Researcher: The target is an EthD domain-containing protein from Sphingomonadaceae.

Target sequence: MKLLCLLKRKAGMTAQEFRDYYEANHVPLVTRLLPFFTAYERNYRNPEHEFAPAHVGNQFTGPDFDVVTEISFASAEDYRRMLAALEDPAIGEPIRRDEENFLDRDSLALYMVDTISSPGAITPS

Starting nanobody: DVQLQESGGGLVQAGGSLRLSCAASGSIFSGGAAGWWRQAPGKEREFVARIFRGETKVLADSVKGRFTISIDSAENTLALQMNRLKPEDTAVYYCFAIDERVYWGQGTQVTVSS

This is the structural model for those sequences.
Amino acid sequence: MKLLCLLKRKAGMTAQEFRDYYEANHVPLVTRLLPFFTAYERNYRNPEHEFAPAHVGNQFTGPDFDVVTEISFASAEDYRRMLAALEDPAIGEPIRRDEENFLDRDSLALYMVDTISSPGAITPS
Amino acid sequence: DVQLQESGGGLVQAGGSLRLSCAASGSIFSGGAAGWWRQAPGKEREFVARIFRGETKVLADSVKGRFTISIDSAENTLALQMNRLKPEDTAVYYCFAIDERVYWGQGTQVTVSS
């Protein structure tokens, strides 16, 4: 089970400042306080490699976001435990306050998704 | 409904050791997240340590290398071993566990004299 978070940087921040803050401050905070996930991944846009496949037009002009964060859970129960932890002010307030330092919180978009994978021809090393 | 009860607090000289214990009325420690927060006078609660499913441990930077968190599955207890204690470690220590909600103990006082 996987949660997708589409996040946009706070007004006045550069993309680099946003990434630096998120990786150095928010990621360690979340990992310390919320142990319920099997993976915590941040997918930043990579404009250098954004060229569309020839069979479609330019498709890299879609939704405005800075990062897609993926959070994976072994079960729905572990996700519910994360939600219960966030409701407690001792745990949730430090996280909420830190989000105000780097996120546009009004633009947050969350999606719970089913992940279906196929093996690739190339084995990762 | 789960109840948590801390024990092992007290007065100790700087450089000394204490072992805190937390007993649960249910089998909550092996399946979920549990740990310790502390609160010094006039300060907000601060994270100390947590363990997830008896295995994955995280400690605050201020206690890393001095404190150890563990679960005794046979006794259904959570423990915090505190070594090389400093006056800055003086606080009420609260056991917590997370399942359908966050459960807190009533706290145990730790006082480290210089």

Modeller: All structures and binding outcomes here are predictions, with no measurements behind them.

Researcher: Numbering each chain sequentially, what does Ile98→Val do in the binder's CDR3?

Modeller: Predicted affinity falls sharply. Ile98 rests against the target's Phe36 and Ala85, and with valine no reliable binding pose emerges. In this setting, losing one methyl group may loosen the hydrophobic fit.

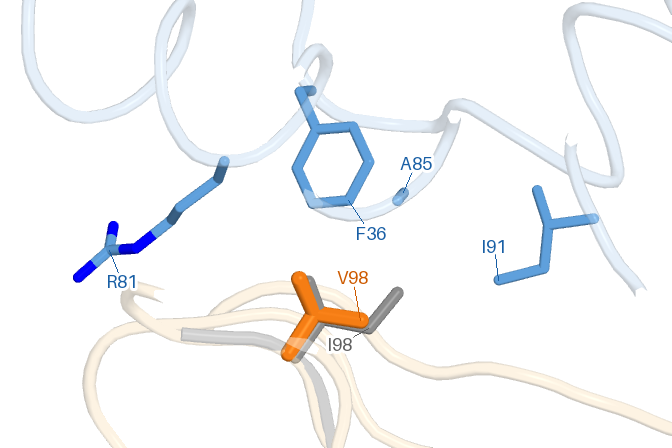
Ile98→Val, with the old side chain gray, the new one orange, and target Phe36, Arg81, Ala85 and Ile91 blue. These views use one predicted model apiece and draw its polar contacts as dashes; the text follows the consensus of the predictions, so the two can differ.

Researcher: And Arg53→Lys/Val58→Tyr, in CDR2?

Modeller: Predicted affinity rises, making this the running best. Lysine keeps arginine's salt bridge to target Asp78 and still sits near the like-charged Arg81. Valine touches target Arg32, while tyrosine also reaches Thr31. That broader contact may help, though neither replacement is tested alone. Binder Trp37 loses contact with target Ala90.

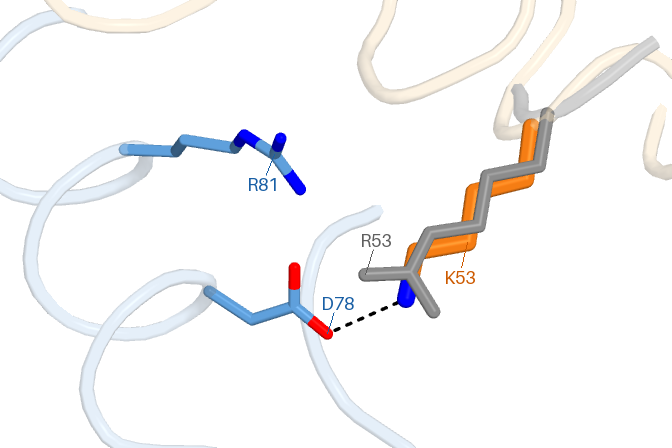
Arg53→Lys beside target Asp78 and Arg81.

Researcher: What about Gly31→Gln/Ala33→Ser/Phe52→Trp/Arg101→Gly, across all three CDRs?

Modeller: The variant underperforms badly in silico, with no dependable pose. Beforehand, Gly31 makes a backbone hydrogen bond to target Arg81, Ala33 and Phe52 meet target Phe36, and Arg101 grazes target Ala84. No single replacement can be blamed.

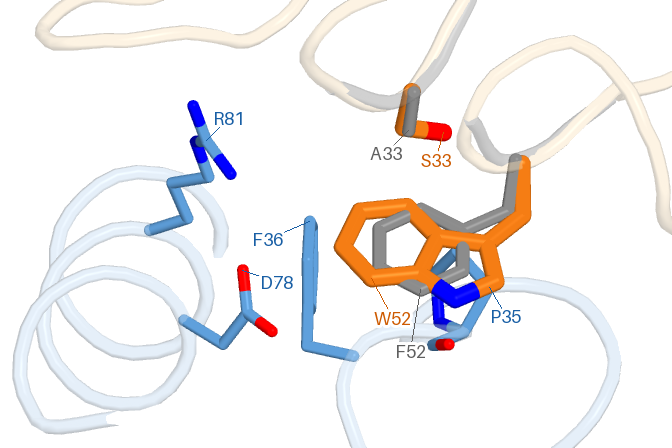
Phe52→Trp and Ala33→Ser, overlaid on the earlier pose near target Pro35 and Phe36.

Researcher: Gly31→Asn/Gly32→Asp, in CDR1?

Modeller: Computed binding goes down steeply, and the binder's placement becomes uncertain. Both glycines lie by target Arg81, Gly32 only marginally. Adding side chains to both may crowd the loop or restrict its backbone.

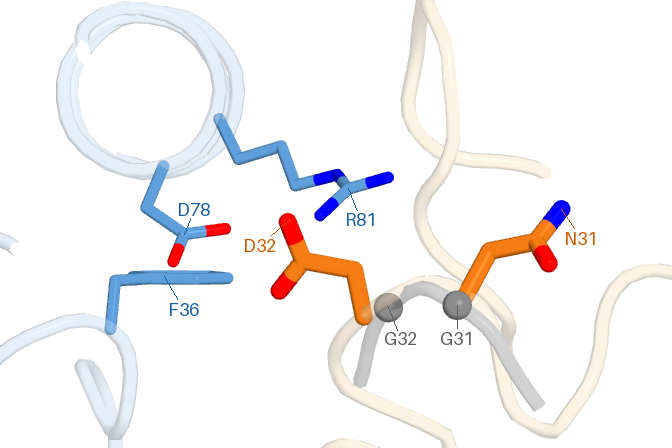
Gly31→Asn/Gly32→Asp, overlaid on the earlier pose near target Phe36, Asp78 and Arg81.

Researcher: How does Phe52→Arg fare in CDR2?

Modeller: Predicted affinity decreases greatly, leaving no convincing pose. The phenyl ring lies against target Pro35 and Phe36, a nonpolar patch that a flexible, charged side chain probably covers poorly.

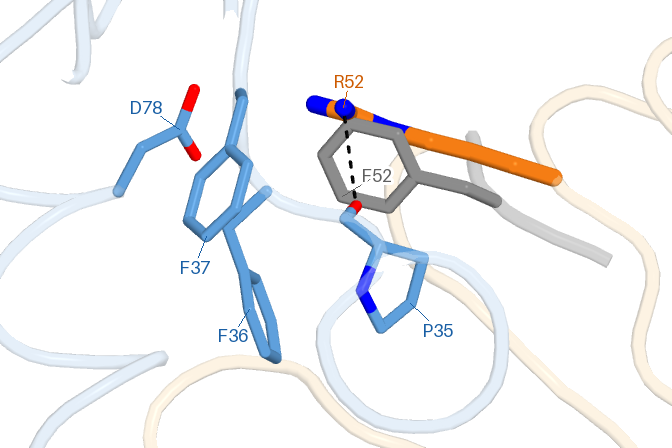
Phe52→Arg beside target Pro35, Phe36, Phe37 and Asp78.

Researcher: And Phe52→Trp?

Modeller: It is expected to hurt considerably. Tryptophan is aromatic too, yet no trustworthy pose shows it taking over the contacts with target Pro35 and Phe36. Its larger ring may not settle among the present neighbours.

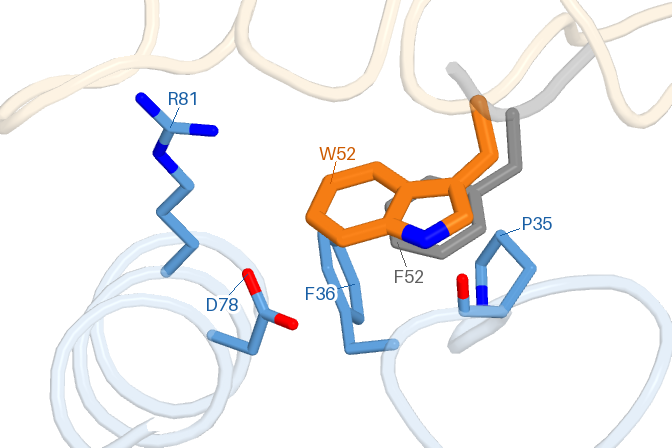
Phe52→Trp beside target Pro35, Phe36, Asp78 and Arg81.

Researcher: What of Gly31→Tyr/Lys53→Phe/Tyr58→Gln/Asp99→Asn, spanning the CDRs?

Modeller: Predicted affinity falls far below the running best, and the pose is unresolved. The replacements remove the charges that pair Lys53 with target Asp78 and Asp99 with target Arg81, along with the ring against target Thr31 and Arg32. Any of these losses could matter.

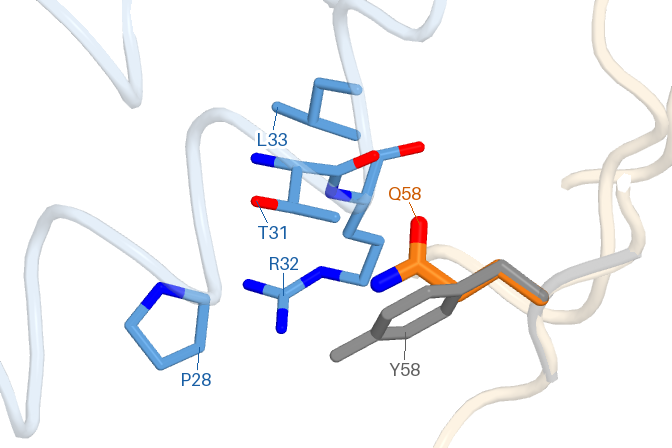
Tyr58→Gln, overlaid on the earlier pose near target Thr31 and Arg32.

Researcher: Ala33→Leu, in CDR1?

Modeller: Computed binding goes up, and leucine joins the running best. Alanine touches only target Phe36, whereas leucine also covers Pro35, probably filling spare room on that nonpolar patch. In the framework, Trp37 regains target Ala90, and both Trp37 and Trp104 reach target Ile91.

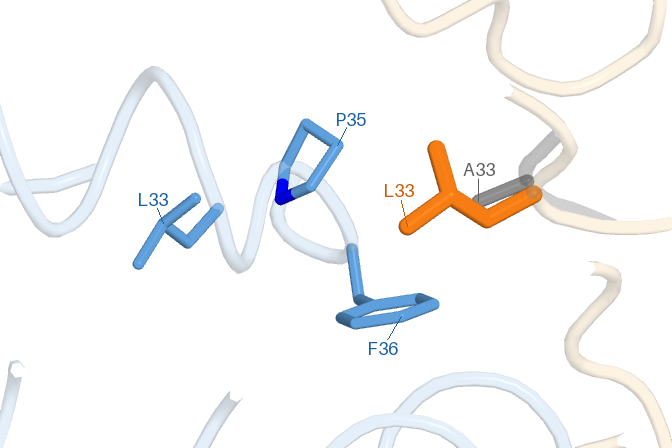
Binder Ala33→Leu beside the target's Leu33, Pro35 and Phe36.

Researcher: What happens with Arg50→Gln/Val102→Tyr, in CDR2 and CDR3?

Modeller: The pair strongly underperforms in silico and has no credible pose. Arg50 hydrogen-bonds to the backbone of target Thr31 and Arg32 and leans on Pro35, while Val102 meets target Asp88. Glutamine may be too short for those bonds, or tyrosine too bulky for its site.

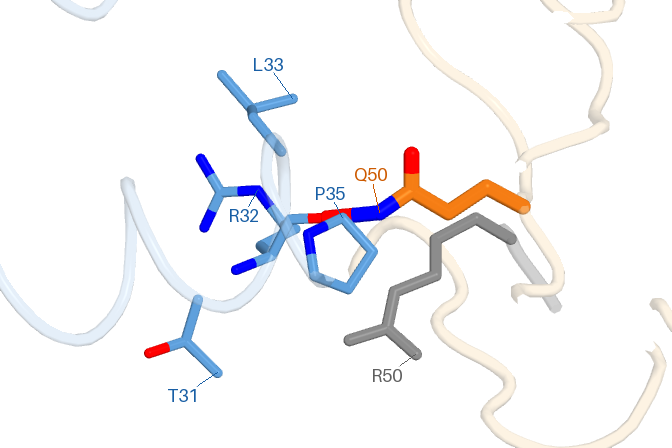
Arg50→Gln beside target Thr31, Arg32, Leu33 and Pro35.

Researcher: And Tyr58→Phe/Asp99→Met, in the same loops?

Modeller: Predicted affinity decreases. Phenylalanine preserves the contact with target Arg32, but methionine merely rests against target Arg81, where aspartate forms a salt bridge. Contact with target Ile91 also shifts from Trp104 to Val102. The lost charge pair is a plausible cause, though the missing hydroxyl could contribute.

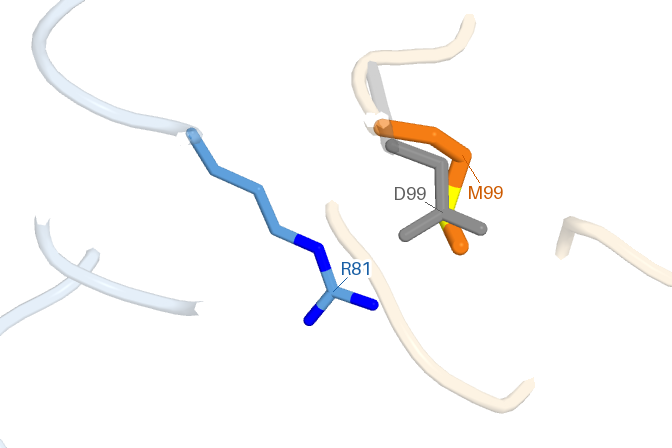
Asp99→Met beside target Arg81.

Researcher: Leu33→Ser/Tyr58→Val/Ile98→Val/Glu100→Asp, across the CDRs?

Modeller: Together they are expected to hurt greatly, and no pose is reliable. Every side chain shrinks, which may thin the packing against target Arg32, Pro35, Phe36 and Ala85. Glu100 only brushes target Ala84 to begin with.

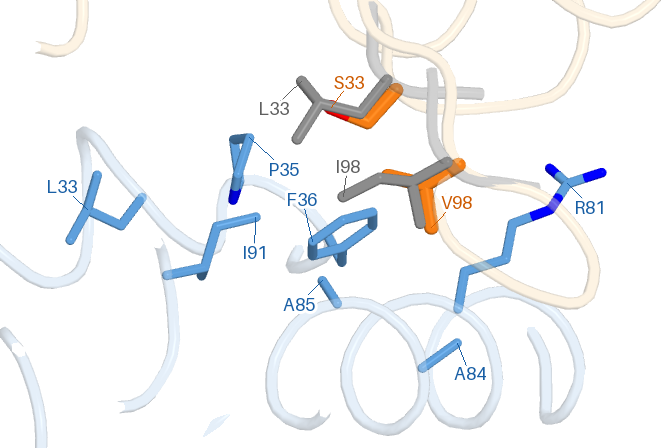
Ile98→Val and binder Leu33→Ser near target Pro35, Phe36, Arg81 and Ala85.

Researcher: How about Lys53→His/Tyr58→Ala, in CDR2?

Modeller: Computed binding goes down sharply. Histidine, shorter and mostly neutral, scarcely reaches target Asp78, so the salt bridge disappears. Alanine loses tyrosine's hold on target Arg32, and Trp104 no longer packs against target Asp88. Both replacements may contribute.

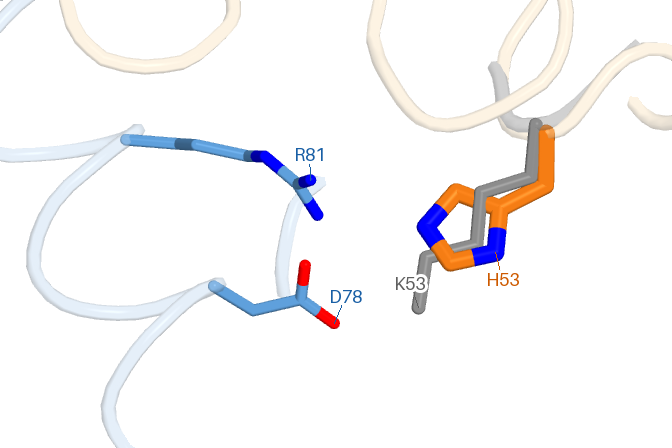
Lys53→His beside target Asp78 and Arg81.

Researcher: And Leu33→Phe/Tyr58→Gly, in CDR1 and CDR2?

Modeller: Predicted affinity falls steeply, without a clear pose. A rigid ring may fit leucine's place on target Pro35 and Phe36 poorly, while glycine leaves no side chain to cover target Arg32. The two effects cannot be separated.

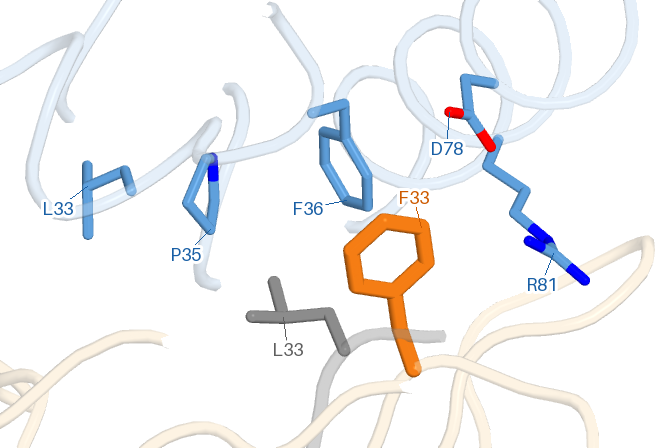
Binder Leu33→Phe near target Leu33, Pro35 and Phe36.

Researcher: What does Ile28→Val do in CDR1?

Modeller: Predicted affinity is essentially unchanged, so the running best keeps isoleucine. Neither side chain makes lasting contact with the target. Packing of Trp37 against target Ala90 and Trp104 against target Asp88 drops away at no evident cost.

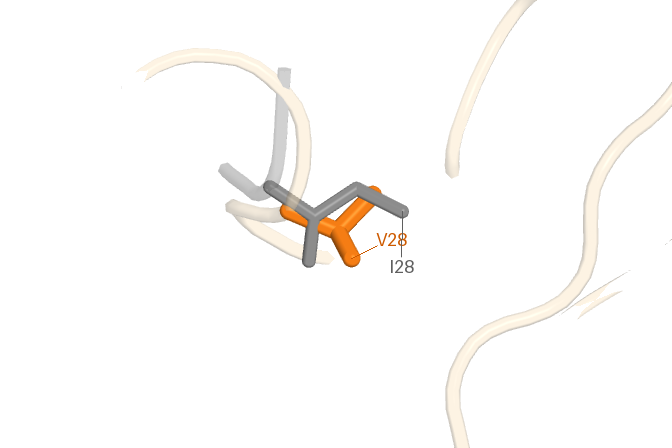
Ile28→Val, with no target residue close enough to draw.

Researcher: What about Phe52→Trp on the present running best?

Modeller: Predicted affinity increases, and tryptophan is carried forward. It retains the contacts with target Pro35 and Phe36, extends to Asp78 and Arg81, and donates a hydrogen bond to Pro35's backbone, which phenylalanine's ring cannot do. Only binder Leu33 distinguishes this from the earlier Phe52→Trp single variant, so leucine may help seat the larger ring.

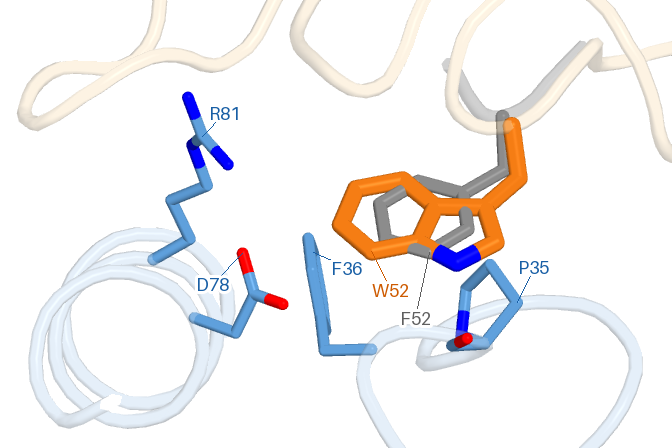
Phe52→Trp with target Pro35, Phe36, Asp78 and Arg81.

Researcher: And Ile28→Val/Gly31→Asp/Thr56→Asp/Ile98→Val, across the CDRs?

Modeller: This variant outperforms the running best in silico and replaces it. Val28 stays off the target, Asp31 keeps the backbone hydrogen bond to target Arg81, and Asp56 newly grazes target Pro35. Val98 holds target Phe36 and Arg81 but loses Ala85.

Elsewhere, Tyr58 gains target Thr31 and Val102 gains target Ile91, while Asp99 loses its salt bridge and Trp37 leaves target Ala90 and Ile91. These mixed changes do not clearly explain the gain or single out a replacement.

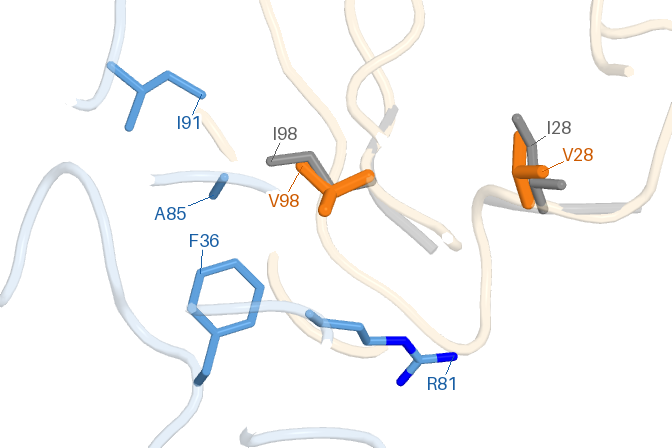
Ile98→Val and Ile28→Val, with target Phe36, Arg81, Ala85 and Ile91.

Researcher: Leu33→Lys, in CDR1?

Modeller: Computed binding goes down heavily, and the pose changes. Leucine covers target Pro35 and Phe36, whereas lysine lies against the like-charged target Arg81. Lost hydrophobic contact and charge repulsion probably both count.

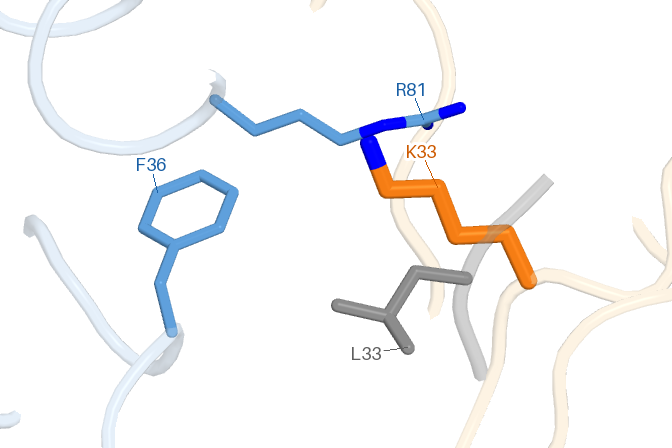
Binder Leu33→Lys near target Phe36 and Arg81, with the old binder overlaid on the new pose.

Researcher: Which design is best overall?

Modeller: The one carrying Ile28→Val/Gly31→Asp/Ala33→Leu/Phe52→Trp/Arg53→Lys/Thr56→Asp/Val58→Tyr/Ile98→Val. It far outperforms the start in silico, with a confidently modelled interface.

Final sequence: DVQLQESGGGLVQAGGSLRLSCAASGSVFSDGLAGWWRQAPGKEREFVARIWKGEDKYLADSVKGRFTISIDSAENTLALQMNRLKPEDTAVYYCFAVDERVYWGQGTQVTVSS

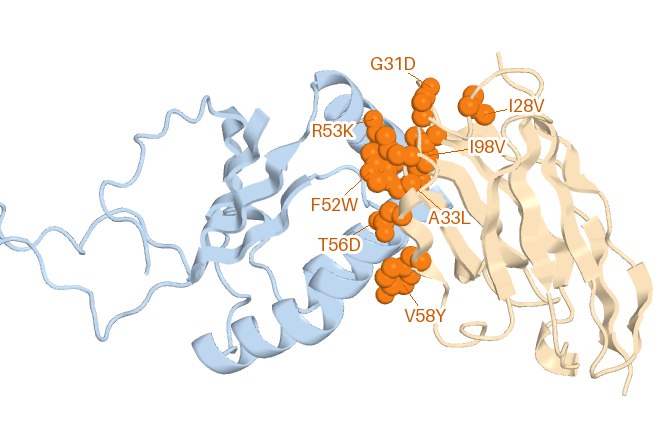
The final complex, with the target pale blue, the binder pale orange and side chains that differ from the start as orange spheres.

Researcher: What does this target want from a binder?

Modeller: The predictions favor nonpolar cover for target Pro35 and Phe36: leucine at binder position 33, tryptophan at 52 once that leucine is present, and a branched aliphatic residue at 98. Valine there fares well only alongside certain other replacements.

Around that patch, they favor keeping Arg50 for the target backbone at Thr31 and Arg32, Tyr58 against those same residues, and Lys53 opposite target Asp78. Binder position 31 supplies a backbone hydrogen bond to target Arg81. The framework takes part too, although no variant tests it: Trp37 and Phe47 meet target Leu33, Trp104 hydrogen-bonds to target Asp88, and Glu44 pairs with target Arg97.

The predictions argue against positive charge at binder positions 33 or 52. They also disfavor variants that strip the ring from 58, replace Arg50 or alter both glycines at 31 and 32, though that evidence comes only from combined replacements.